# Reading the interface between a minibinder and a Bacillus IDEAL domain protein

Our starting design is a helical minibinder of 89 residues, modelled with its first and third helices lying against a largely helical surface of its target, an IDEAL domain-containing protein from Bacillus.

Target sequence: MKFKIGQSVLISSRGVVGKVVKATHHVSIEKGKELSVIKYKVEVDGLLYAQEFDESLLTYEDKEFRKIKIAEINSLIDQALDTKDKDWFIELNLQRKTLEEGLVE

Starting binder sequence: SKEEIKQELLAEMYDALHEFVENIDEWSDEQIDEEAAEKKEYFASMKEKAKRLGLSGSLFYTAEYFINIIERLRVKGLERNRRERRRNQ

Here is the predicted structure of the unmutated complex.
Amino acid sequence: MKFKIGQSVLISSRGVVGKVVKATHHVSIEKGKELSVIKYKVEVDGLLYAQEFDESLLTYEDKEFRKIKIAEINSLIDQALDTKDKDWFIELNLQRKTLEEGLVE
Amino acid sequence: SKEEIKQELLAEMYDALHEFVENIDEWSDEQIDEEAAEKKEYFASMKEKAKRLGLSGSLFYTAEYFINIIERLRVKGLERNRRERRRNQ
Repeated sequence: MKFKIGQSVLISSRGVVGKVVKATHHVSIEKGKELSVIKYKVEVDGLLYAQEFDESLLTYEDKEFRKIKIAEINSLIDQALDTKDKDWFIELNLQRKTLEEGLVE
Repeated sequence: SKEEIKQELLAEMYDALHEFVENIDEWSDEQIDEEAAEKKEYFASMKEKAKRLGLSGSLFYTAEYFINIIERLRVKGLERNRRERRRNQ
């Protein structure tokens, strides 16, 4: 079990942080193979109900959060280049630099 | 330390990209091509340095990304200059 109850995690697909409130072990059979997966109920500020995610969709908050934000910034840099917005491009590169400086590898 | 070396190289790379972006609007076509070639060689050498130092994570990826960004900026700079020439007919 990778995460503990009460731990903050990053929901990789959404780029948001939540708190683990429950962990469950799901066992299923697909194509004659037994599959075992751990799922977590994660509470996110602004949502009424905790949502369930596979363990593979969650990471430690610090590293994966920064990677996701960098990928979003790369996409915005593409938009700034396409619209020829130099000031926005410069701002985006400053944000990218800050995130990358905090990325521990 | 490895982390200190990484941070120094990252700062250097971002400074180099910033310099190119700040100056490109003042450059002729020939200067744009010359400066772009220089920056691509610089970032290519940073890629290789990251590999040799065992820093091939984000440092290597950023150097690769900046090579692509320099090329896109070069093309856009040449397009801008072409538009300015047409406007001045």

At one end of the interface, the binder's K6, Q7 and L10 meet the target's C-terminal stretch. In the middle, binder Y14 and T62 reach target R96 and E100. At the other end, binder D25 and R72 pair with charged residues near the target's hydrophobic L81 and F89.

Every structure and every change in binding described here is computed; none is measured. Each mutant makes one edit to the running best, which at first is the starting binder.

## 1. L10→Y

Binder L10, on helix 1, rests against target E100. What happens if it becomes a tyrosine?

The calculation strongly disfavors this mutant and cannot place it reliably on the target. There are no new contacts to inspect, but a plausible inference is that the rigid ring fits poorly in the space leucine occupies.

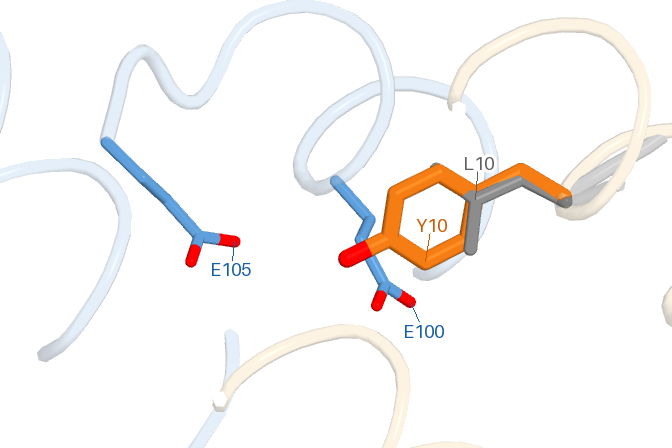
L10→Y is shown near target E100 and E105, with the old side chain gray, the new one orange and the target's residues blue. These views use one predicted model apiece and draw its polar contacts as dashes; a bond that most other predictions lack is treated as absent in the text.

## 2. T62→N

On helix 3, binder T62 hydrogen-bonds to target R96 and E100 and also leans on E100. Can asparagine, another small polar residue, do the same job?

Predicted affinity decreases, and the binding arrangement becomes uncertain. Polarity alone seems insufficient: threonine's hydroxyl may sit at just the distance these two partners require.

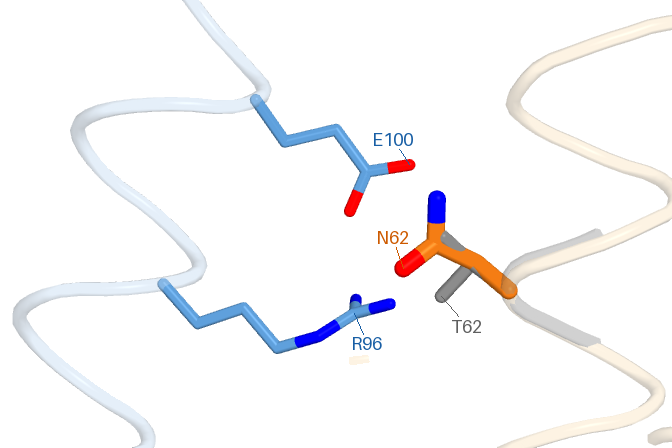
T62→N is shown with target R96 and E100.

## 3. Q7→E

Binder Q7 lies against target E101 and hydrogen-bonds to its backbone. What comes of keeping the shape while adding a negative charge?

The edit is predicted to be harmful, and no dependable model of the complex emerges. Glutamate cannot donate that hydrogen bond and brings its charge toward an acidic stretch, either of which may be more than this particular design can absorb.

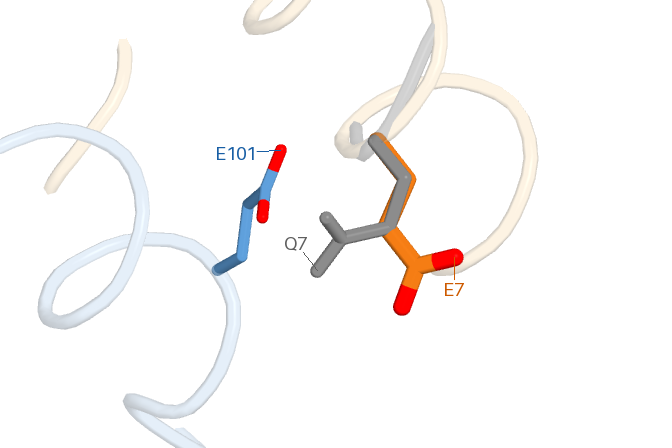
Q7→E appears beside target E101.

## 4. V21→I

Binder V21 touches target K86 and F89, and its backbone takes a hydrogen bond from K86. Does one extra carbon matter?

This mutant is disfavored by the calculation, which leaves its placement in doubt. The chemistry has hardly changed, so a snug fit around valine is the likeliest explanation.

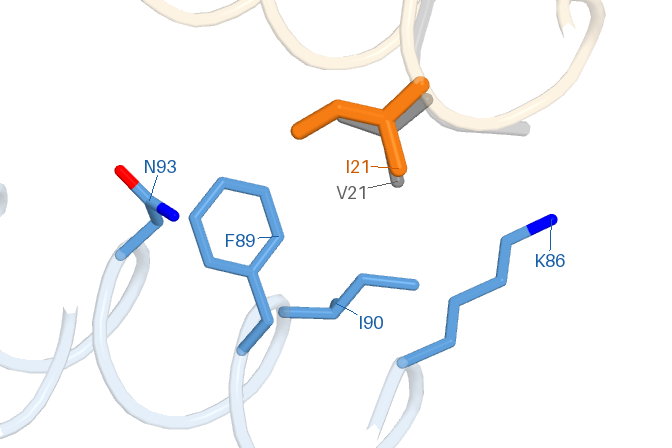
V21→I is drawn among target K86, F89, I90 and N93.

## 5. K6→A

Binder K6, early in helix 1, forms a salt bridge with target E105 and a hydrogen bond to the backbone of target L103. What follows from trimming it to alanine?

Predicted affinity increases greatly, and this mutant becomes the running best. A6 only grazes target V104, but binder Q7 now meets V104, binder L10 reaches target E101, and binder H18 touches target L94. The backbone hydrogen bond from binder S58 to target E105 disappears. Perhaps lysine holds the target's tail in a position that hinders packing nearby. A salt bridge in a model need not be a net benefit.

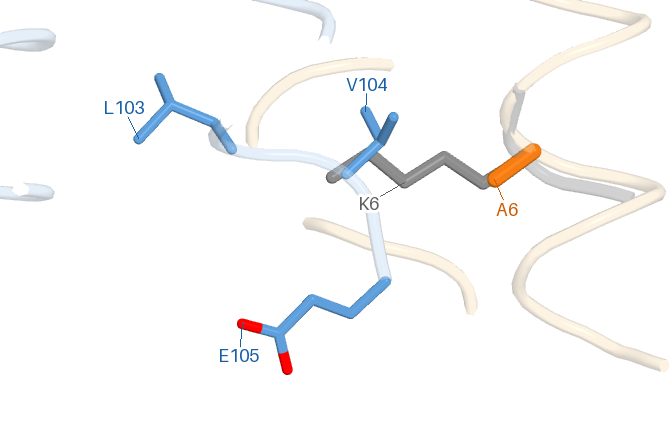
K6→A is shown with target L103, V104 and E105.

## 6. Y14→I

With A6 carried forward, consider binder Y14, which hydrogen-bonds to target R96 and E100 and lies along R96 and K97. How does isoleucine fare here?

It is predicted to be very harmful, and the model settles on no trustworthy pose. Isoleucine has neither tyrosine's hydroxyl nor its broad ring, so it probably gives up the hydrogen bonds and much of the packing together.

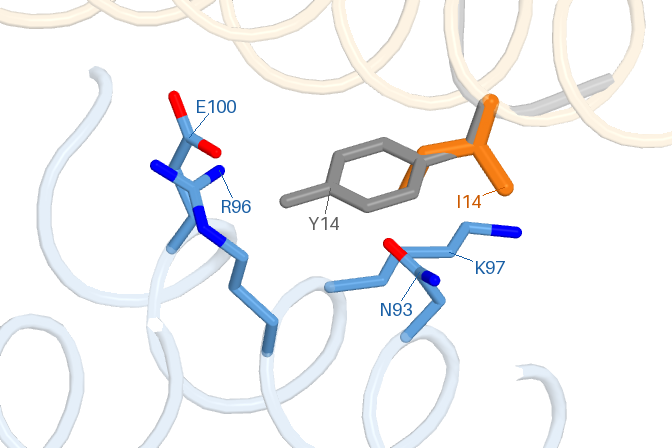
Y14→I appears with target N93, R96, K97 and E100.

## 7. L73→E

Binder L73, on helix 3, sits against target L81. What does a glutamate do in its place?

Predicted affinity decreases sharply, with no reliable complex to examine. Two leucines can shield each other from water, whereas a carboxylate here would presumably have to shed water while gaining little from L81.

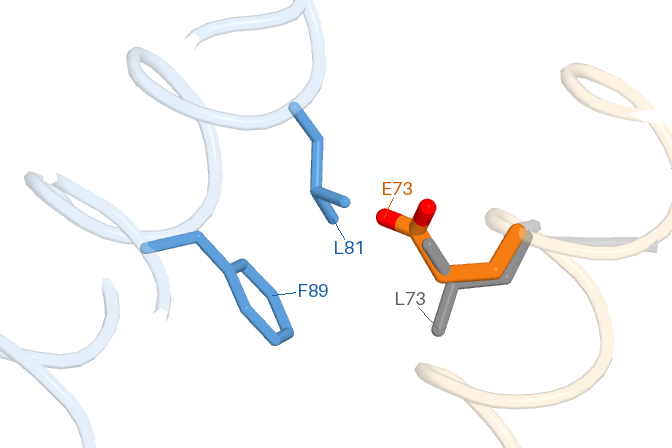
L73→E is drawn near target L81 and F89.

## 8. D25→Q

Binder D25, late in helix 1, makes a salt bridge with target K86. Will a neutral amide serve?

The calculation heavily disfavors the edit and gives no convincing placement. Glutamine could still accept a hydrogen bond from lysine, which suggests that aspartate's charge, or perhaps its shorter reach, is what matters.

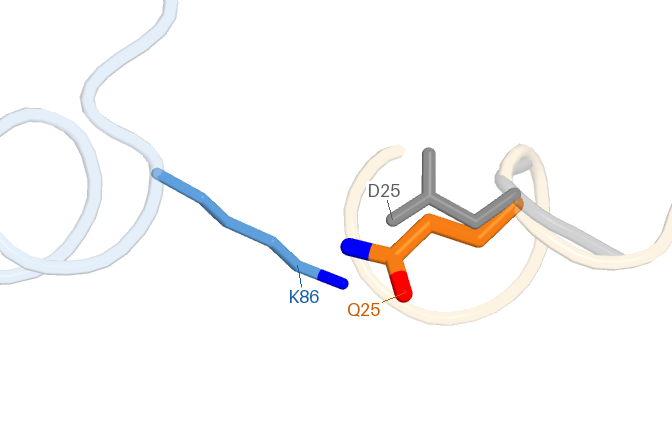
D25→Q is shown beside target K86.

## 9. T62→W

Return to binder T62 and its hydrogen bonds to target R96 and E100. What if we offer that pair a large aromatic surface?

Tryptophan is predicted to be severely harmful, and the binder's position is left unresolved. Crowding probably compounds the loss of the hydroxyl. Taken with the asparagine mutant, this points to a site that is particular about both size and geometry.

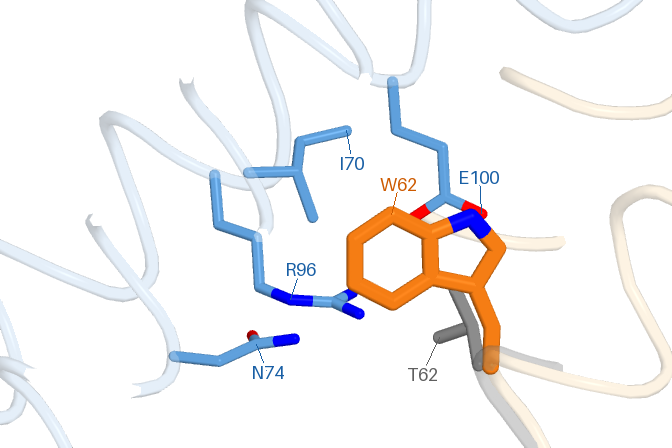
T62→W is drawn with target I70, N74, R96 and E100.

## 10. L17→F

Binder L17, on helix 1, makes only glancing contact with target N93. Is there room for phenylalanine to do more?

The mutant is strongly disfavored by the calculation, and no clear binding mode appears. The old contact is too slight to explain this, though the ring might crowd the interface or disturb the binder's own helices.

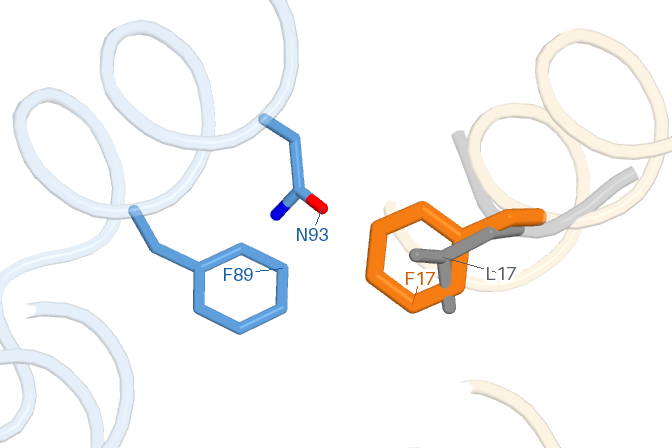
L17→F appears near target F89 and N93.

## 11. L10→R

In the running best, binder L10 lies against target E100 and E101. How does a positive charge do beside these two acids?

Predicted affinity decreases. R10 does form a salt bridge with target E100 while touching K97, E100 and E101. Elsewhere, binder H18 meets target I90 and binder K76 pairs with target D82. However, binder Y14, V21 and S56 lose their packing against target R96, I90 and V104, respectively. The new charge pairs apparently fail to repay the disturbed fit, so leucine stays.

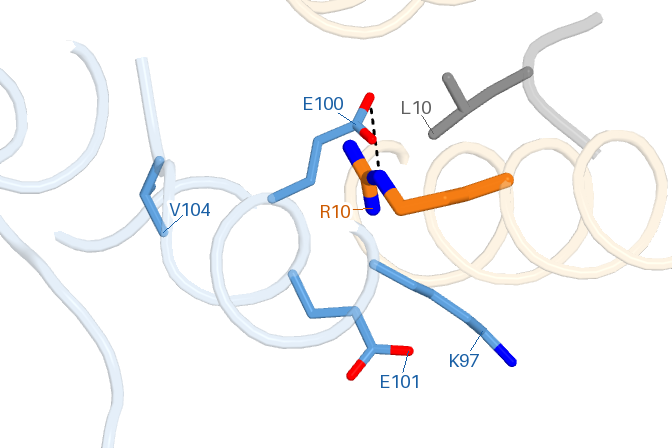
L10→R is shown among target K97, E100, E101 and V104.

## 12. Q7→E

With alanine next door, binder Q7 still hydrogen-bonds to the backbone of target E101 and now touches target V104. What does glutamate do in this setting?

This time it is predicted to be harmless, though it brings no gain and Q7 is kept. E7 loses the hydrogen bond and merely brushes V104, while binder H18 parts from target L94. That bond is evidently dispensable here. The same edit is disfavored alongside K6, so its predicted cost seems to depend on the surrounding design.

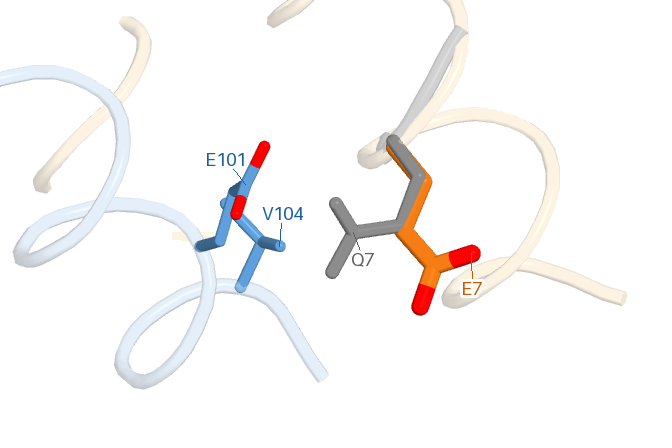
Q7→E is drawn with target E101 and V104.

## 13. E3→Q

Binder E3, near the start of helix 1, touches target E105, one acid against another. What is the effect of neutralizing it?

Predicted affinity is essentially unchanged, and the edit is not carried forward. Q3 makes the same contact with E105. These residues lie near the ends of their chains, where water and flexibility may soften any repulsion.

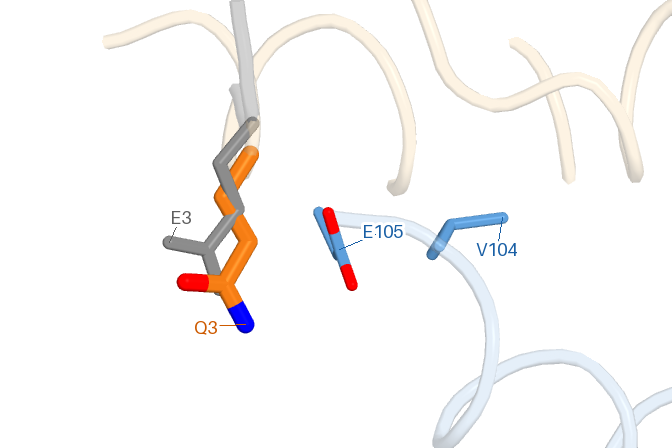
E3→Q appears beside target V104 and E105.

## 14. I69→W

Binder I69, on helix 3, presses against target F89. Would tryptophan suit that aromatic partner?

There is a large decrease in predicted affinity, and the complex cannot be modelled with confidence. Both side chains are hydrophobic, so the likely trouble is shape, with the bulky indole holding the helices apart.

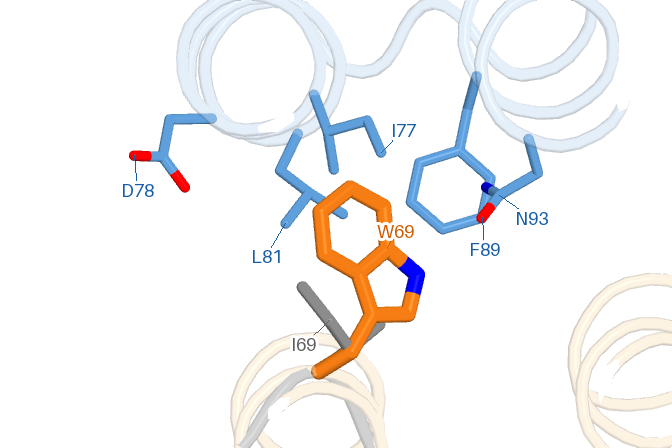
I69→W is shown among target I77, D78, L81, F89 and N93.

## 15. Y14→E

Binder Y14 rests on two basic target residues, R96 and K97, and hydrogen-bonds to target R96 and E100. What happens with an acid in this position?

The edit is predicted to be very harmful. The binder shifts, leaving E14 against target F89 and I90 with a hydrogen bond to target N93. Binder D15 and H18 now engage target K86, and binder D25 pairs with target K84. Meanwhile, binder Q7 loses target E101 and V104, and binder L10 loses target E100. Together with the isoleucine mutant, this suggests that tyrosine helps fix where helix 1 sits.

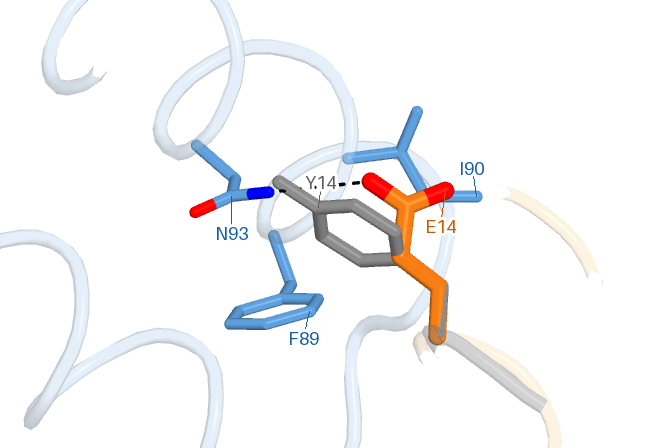
Y14→E is drawn with target F89, I90 and N93.

## 16. V21→M

Binder V21 now nestles among target K86, F89 and I90, keeping its backbone hydrogen bond to K86. Can a longer, more flexible methionine adapt to the site?

The calculation disfavors it by a wide margin and finds no secure pose. Both larger residues tried here, branched and unbranched, fare worse than valine, which supports the idea that space is limited.

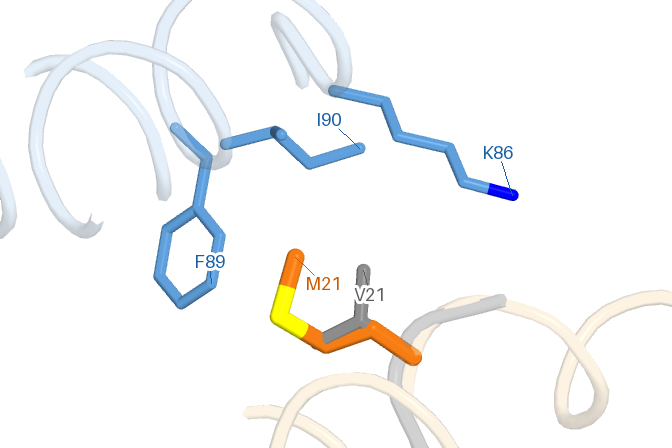
V21→M appears among target K86, F89 and I90.

## 17. S56→P

Binder S56, in the loop before helix 3, touches target V104. What does proline do there?

It is predicted to be helpful, and this mutant becomes the running best. P56 keeps the contact with V104, while binder H18 loses target L94, so the contacts alone do not explain the gain. Proline may stiffen the loop in a suitable shape or offer valine a less polar surface.

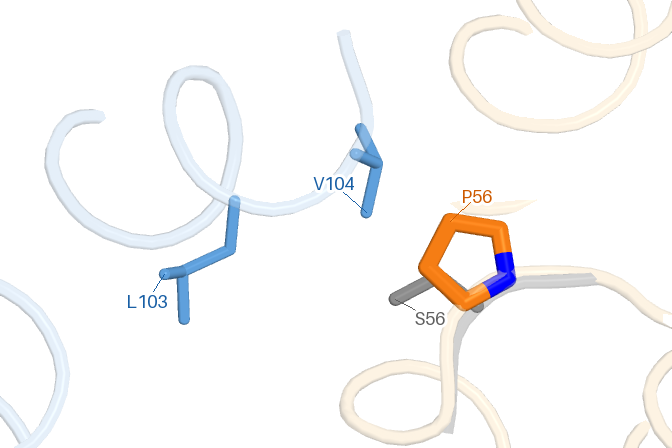
S56→P is shown beside target L103 and V104.

## What does this target want from a binder?

The best design overall is K6→A/S56→P, which the calculation strongly favors over the start and models with a confident interface.

Final binder sequence: SKEEIAQELLAEMYDALHEFVENIDEWSDEQIDEEAAEKKEYFASMKEKAKRLGLPGSLFYTAEYFINIIERLRVKGLERNRRERRRNQ

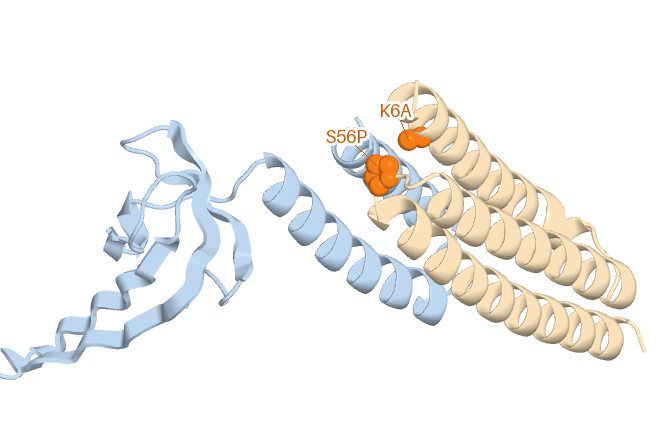
The whole final complex is shown with the target pale blue, the binder pale orange and the side chains changed by K6→A/S56→P as orange spheres.

At the center, the predictions favor tyrosine at binder position 14 and threonine at 62, each hydrogen-bonding to target R96 and E100. Around target L81, F89 and I90, they favor modestly sized aliphatic side chains: binder V21, I69 and L73. Beside that patch, binder D25 supplies an acid for target K86. Binder R72 also pairs with target D78 and D82 in the model, but no mutant tests its contribution.

Near the target's C-terminus, the predictions favor alanine at binder position 6, leucine at 10 and proline at 56, all nonpolar despite the acids nearby. Binder position 3 accepts glutamate or glutamine, as does position 7 once A6 is present.

The edits to avoid, by these predictions, are those that add bulk at binder positions 10, 17, 21, 62 or 69, remove the central hydroxyls, put an acid against target L81, or neutralize the partner of target K86. Nor do the predictions reward a salt bridge that comes at the expense of close packing.